# Designing a minibinder around a phenylalanine on AdhR

A phenylalanine sits on a helix of AdhR, an HTH-type transcriptional regulator from Negativicutes, with a tyrosine and a methionine beside it and lysines and arginines nearby. This is the site for a 93-residue minibinder.

Target sequence: MPYTIGEIAKYLNIPSSTLRFYDKMGLMPFVDRSESGIRLFKDSDIEWLLIIDCLKKSGMPVKNIREFIKLVEQGDASIDKRLEMFQQQRRHVEETIASLEEQLKILKFKCWYYKTAKEAGTTKVPRNMKEDELPEEFRPVRHKLRRLNEK

Starting binder: SELEKLENSKYFDLDDAEVDQITDYLTEEHEDVFMNFNVFRNNGGTGMSEEQIEELLKKVDEMLDGVDDDDEKELYKEYLKFMRDYLKVVLRQ

That phenylalanine, target F21, is surrounded by binder L14, V19, I22, T23, F34, M35, N38 and Y79. Acidic side chains on the binder's second and third helices pair with target R20, K24, R39, K56 and R66.

A script picks the swaps, always in the binder, and each mutant is built from and compared with the best design so far. All structures and binding changes here are computed, with nothing measured in a lab.

## D to A at position 15, D to Q at 20, D to W at 32

Is this mutant worse at binding than the starting design?

Prediction: Yes, far worse. Binder D15 only grazes the target, but D20 forms a salt bridge with target K24, and D32 pairs with target K56 while hydrogen bonding to the V62 backbone. The mutant cannot be placed reliably, plausibly because both charge pairs are gone.

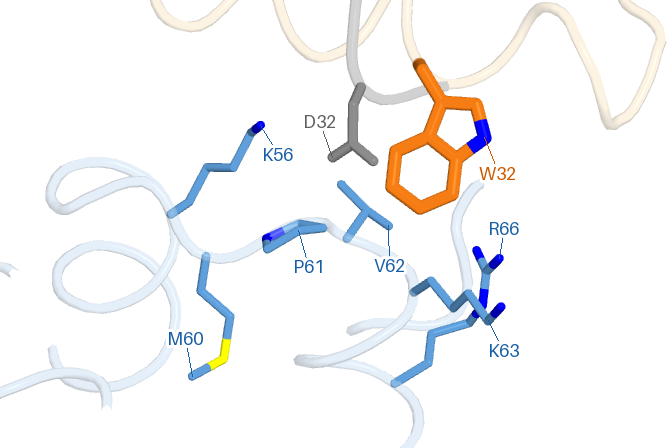
D to W at position 32 near target K56, P61 and V62, with the old side chain gray, the new one orange and target residues blue. In every panel, a dashed line is a polar contact in that particular model; the text goes by what most predictions agree on, which may be fewer bonds.

## D to E at position 16, F to E at 34, V to A at 39

How does predicted affinity change?

Prediction: It falls sharply, leaving no trustworthy pose. Originally, binder D16 bridges target R20 and R39, F34 rests on target F21, and V39 touches target K57. A charge beside the aromatic ring is a likely cost, though the other swaps may contribute.

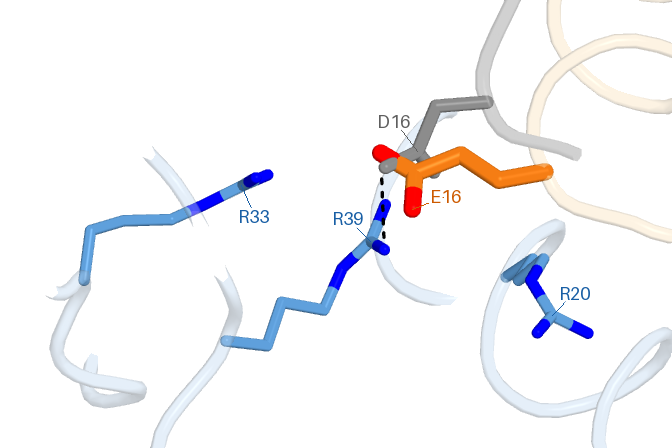
D to E at position 16, with target R20, R33 and R39.

## F to H at position 12, D to S at 15

What effect do these swaps have on affinity?

Prediction: Nothing discernible. Binder H12 lies against target P15 as the phenylalanine does, and adds a backbone hydrogen bond to target S17. Position 15 only brushes target R20 either way. The starting design stays.

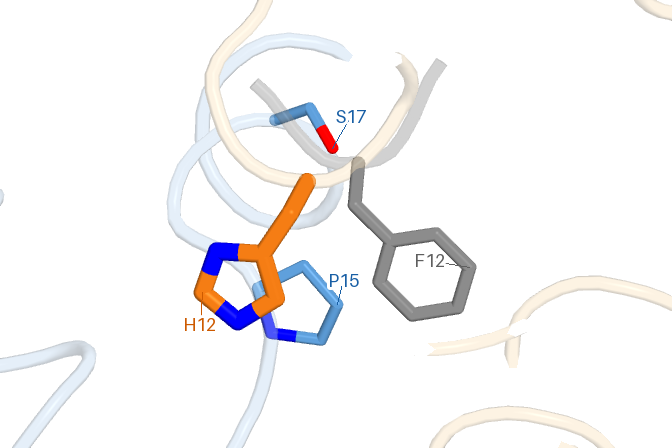
F to H at position 12, beside target P15 and S17.

## D to L at position 32, N to Y at 36, R to W at 41

What happens to binding if we go with these three?

Prediction: It gets much weaker. Binder D32 and N36 both make polar contacts with target K56, and R41 hydrogen bonds to target T18. Greasier replacements probably suit those partners poorly, but there is no dependable structure to inspect.

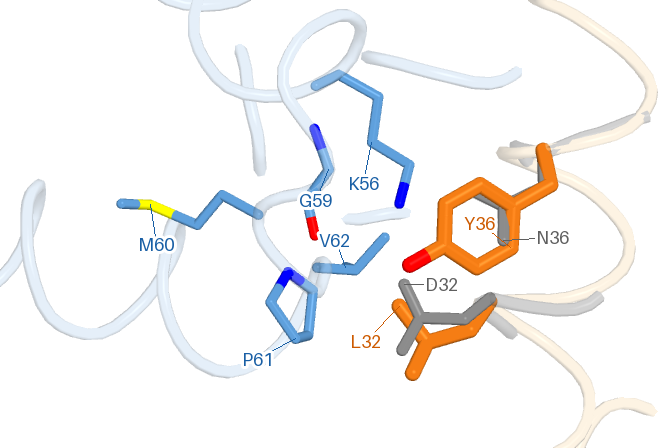
D to L at position 32 and N to Y at 36, laid onto the earlier pose near target K56 and V62.

## D to Y at position 20, T to E at 23

Does this mutant outperform the best design so far?

Prediction: No, it underperforms badly, and its placement is uncertain. Tyrosine cannot keep binder D20's salt bridge to target K24. Binder T23 sits against target F21 and K24, where glutamate may be too long or too charged.

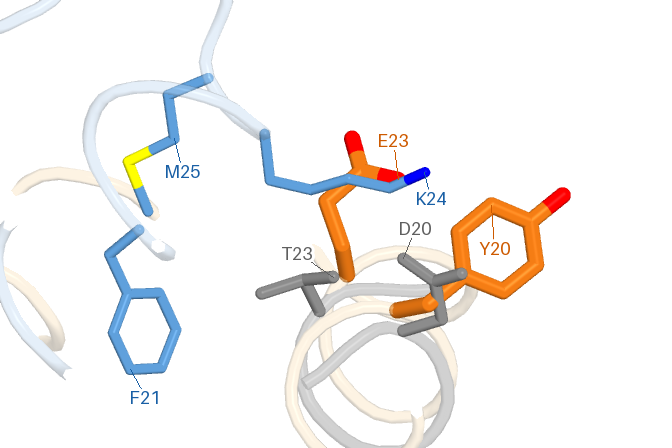
D to Y at position 20 and T to E at 23, with target F21, K24 and M25.

## L to P at position 14, Y to R at 79

Is this mutant a worse binder than the best design so far?

Prediction: No, it is equivalent. Binder P14 still touches target S17 and F21 but loses leucine's backbone hydrogen bond to R20. Binder R79 hardly reaches target F21, which the tyrosine leans on. New hydrogen bonds from binder D13 to target S17 may compensate. Neither swap is kept.

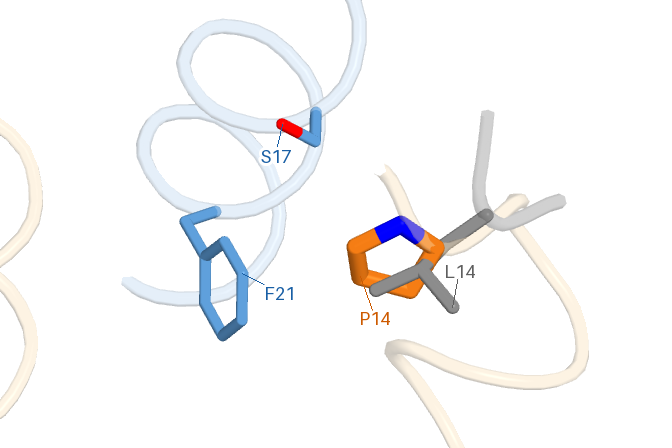
L to P at position 14, next to target S17 and F21.

## D to V at position 16, V to S at 19, E to W at 31

What is the change in predicted affinity?

Prediction: It drops steeply. The swaps remove the acids that pair with target R20 and R39 (binder D16) and R66 (binder E31), and put a polar serine where V19 meets target F21. Any of these could explain why no convincing complex emerges.

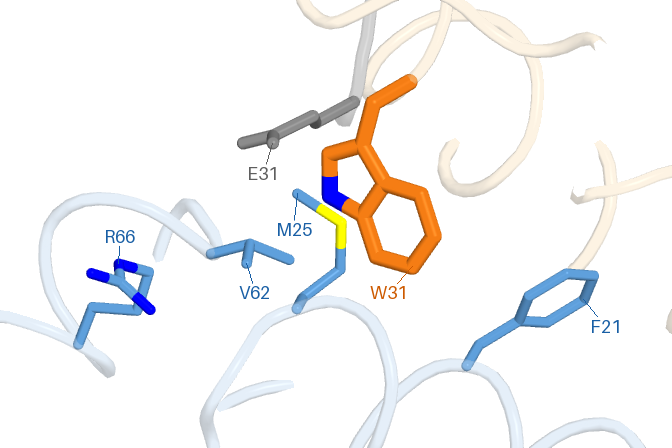
E to W at position 31, among target F21, M25, V62 and R66.

## L to T at position 14, T to Y at 23, E to Q at 28, M to V at 35

How do these swaps affect affinity for AdhR?

Prediction: Affinity decreases greatly, with no reliable pose. Binder E28 is peripheral, but L14, T23 and M35 all touch target F21, and M35 also reaches target Y22, M25 and V62. Reshaping so much of this cluster probably spoils the fit.

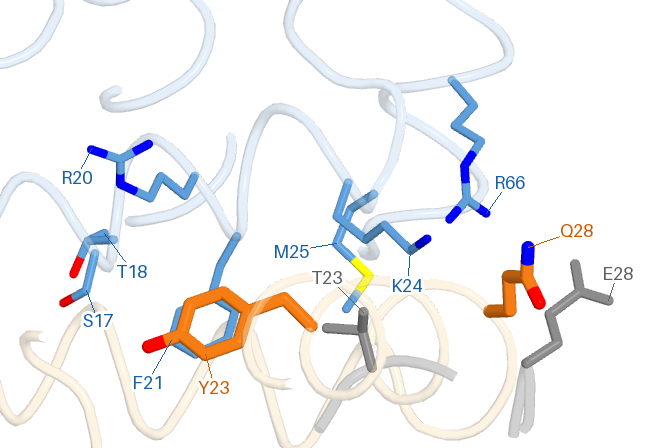
T to Y at position 23 and E to Q at 28, laid onto the earlier pose near target F21, K24 and R66.

## D to N at position 16, D to K at 20, R to Y at 41

What happens to binding with this set?

Prediction: It gets far weaker. Binder position 16 loses its charge opposite target R20 and R39, position 20 turns positive opposite target K24, and the arginine that bonds to target T18 is gone. Charge mismatch is a reasonable inference, though the new pose is too uncertain to confirm it.

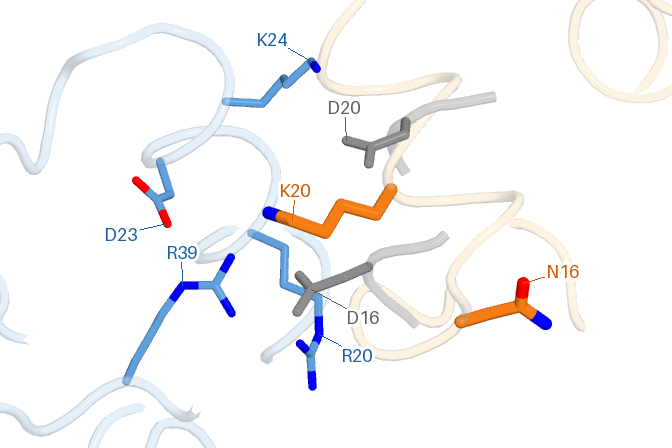
D to N at position 16 and D to K at 20, laid onto the earlier pose by target R20, K24 and R39.

## Y to F at position 11, D to L at 15, V to W at 39

Does this mutant beat the best design so far?

Prediction: No, it underperforms. Binder position 11 loses its backbone hydrogen bond to target S17, while position 15 stays marginal. Binder W39 still meets target K57, but contacts elsewhere with target P15, F21 and K24 drop away, perhaps because the larger ring shifts the binder.

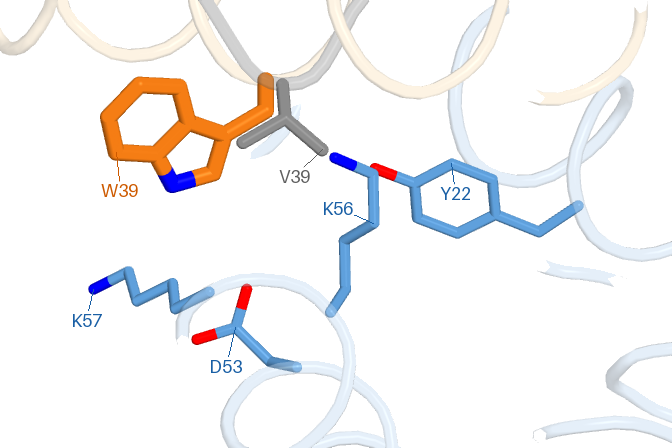
V to W at position 39, with target Y22, D53, K56 and K57.

## D to S at position 15, Y to L at 25, N to D at 36

Is this mutant worse at binding than the best design so far?

Prediction: No, it is better. Binder D36 turns asparagine's hydrogen bond with target K56 into a salt bridge, adding charge in nearly the same shape. Binder F12 and D13 also gain hydrogen bonds to target S17 and S16. With S15 marginal and L25 making no steady contact, the salt bridge is an appealing explanation, but it is not tested alone. All three swaps carry forward.

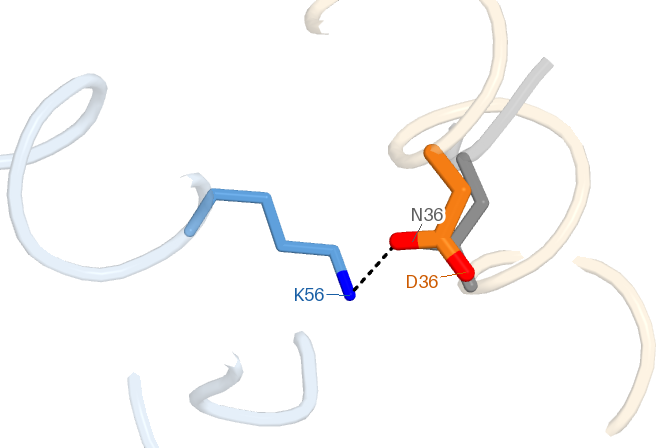
N to D at position 36, beside target K56.

## K to E at position 5, F to H at 12, N to I at 38, V to I at 39

How does predicted affinity respond?

Prediction: It rises. Binder N38 touches and hydrogen bonds to target T18, whereas I38 nestles against T18, F21 and Y22, a fitting home for a hydrophobic side chain. Binder H12 adds backbone pairing with target S16, I39 keeps valine's contacts with target K56 and K57, and position 5 stays off the interface. Credit cannot be divided, and all four are kept.

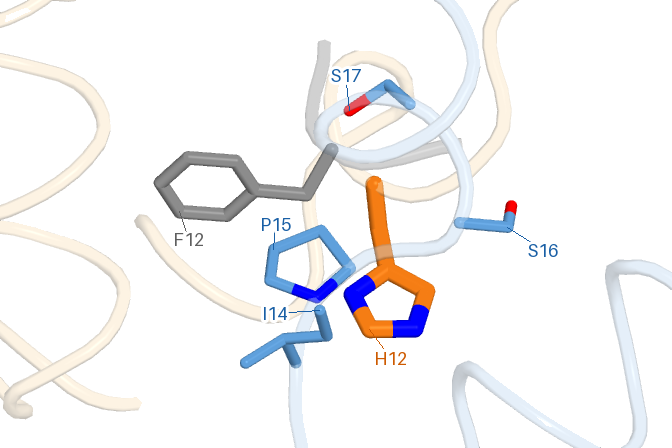
F to H at position 12, along target I14, P15, S16 and S17.

## S to N at position 9, H to L at 12, T to S at 23, D to E at 32

What is the effect on affinity?

Prediction: There is no discernible effect. Binder E32 preserves the salt bridge to target K56 and bonds to the backbone of K63 as well as V62. Meanwhile, L12 gives up backbone pairing with target S16 and S17, S23 loses target F21, and N9 has no steady partner. Gains and losses may cancel, and the swaps are dropped.

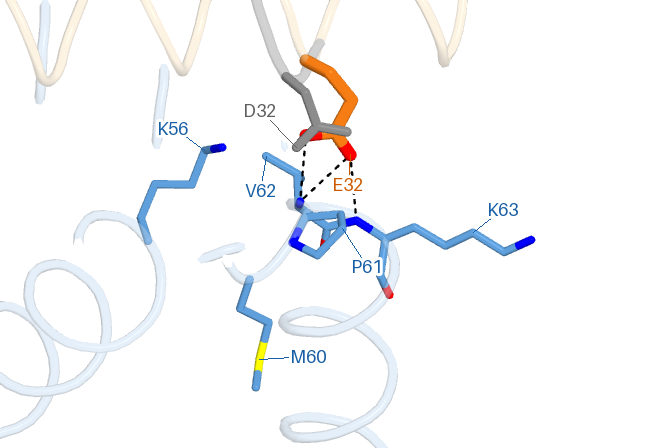
D to E at position 32, with target K56, P61, V62 and K63.

## H to N at position 30, N to D at 43

What happens to binding if we take this pair?

Prediction: It improves. Binder N43 only skims target K57, but D43 forms a salt bridge with it, apparently outweighing the nearby negative charge of target D53. Position 30 has no steady target contact, though it could act indirectly: binder L26 and F34 now touch target M25 in place of E31. Both swaps carry forward.

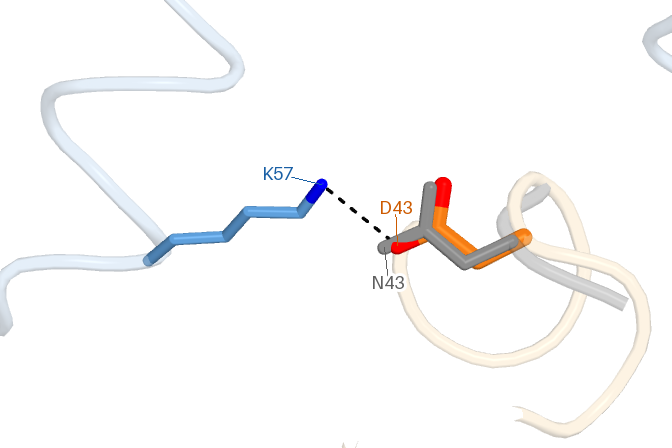
N to D at position 43, beside target K57.

## D to W at position 32, D to E at 36

Does this mutant outperform the best design so far?

Prediction: No, it falls far short. Binder E36 retains a salt bridge to target K56, but W32 holds none of aspartate's contacts with target K56, P61 and V62. Binder Y11 and H12 also lose backbone bonds to the target, suggesting that the disruption spreads across the interface.

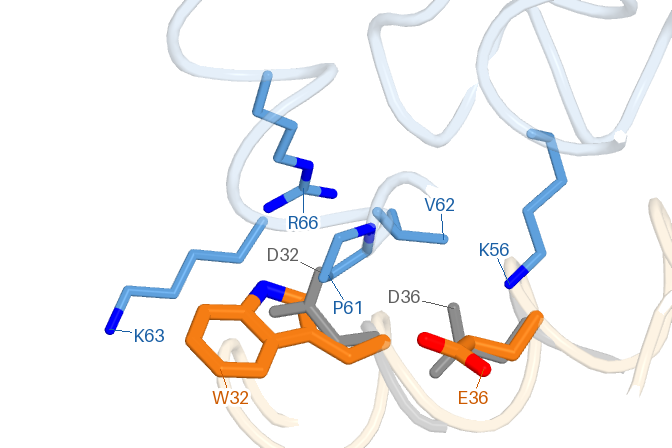
D to W at position 32 and D to E at 36 near target K56, P61 and V62, with the old binder laid onto the new pose.

## What AdhR wants from a binder

The best design overall comes from the swaps at positions 30 and 43. It carries E5, H12, S15, L25, N30, D36, I38, I39 and D43, and is predicted to bind far better than the start.

Final binder: SELEELENSKYHDLSDAEVDQITDLLTEENEDVFMDFIIFRNDGGTGMSEEQIEELLKKVDEMLDGVDDDDEKELYKEYLKFMRDYLKVVLRQ

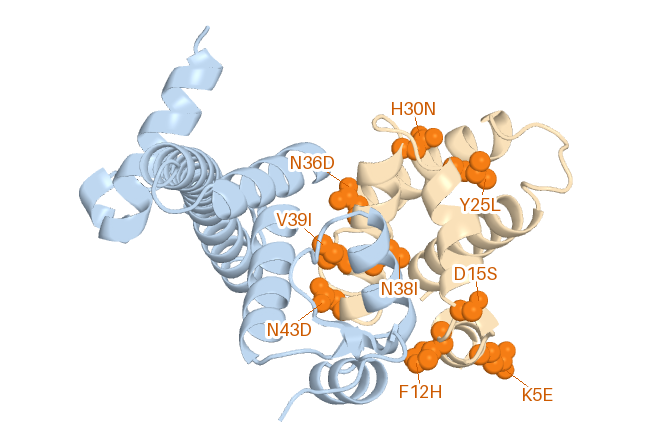
The final complex, with the target pale blue, the binder pale orange and side chains that differ from the start as orange spheres.

Every mutant combines swaps, so lessons about single positions are inferences. The predictions favor acids facing the target's positive rim: binder position 16 for R20 and R39, 20 for K24, 31 for R66, 32 and 36 for K56, and 43 for K57. Position 32 accepts aspartate or glutamate, both of which also bond to the target backbone.

At the center, they favor uncharged, mostly hydrophobic side chains at binder positions 14, 19, 22, 23, 34, 35 and 38, covering target F21 and Y22. Valine or isoleucine suits position 39, and the loop at 11 to 13 supplies hydrogen bonds to target S16 and S17, with some freedom of side chain at 12.

The predictions argue against removing the rim's acidic partners, placing glutamate against target F21, or putting large aromatic rings at binder positions 23, 32 and 39.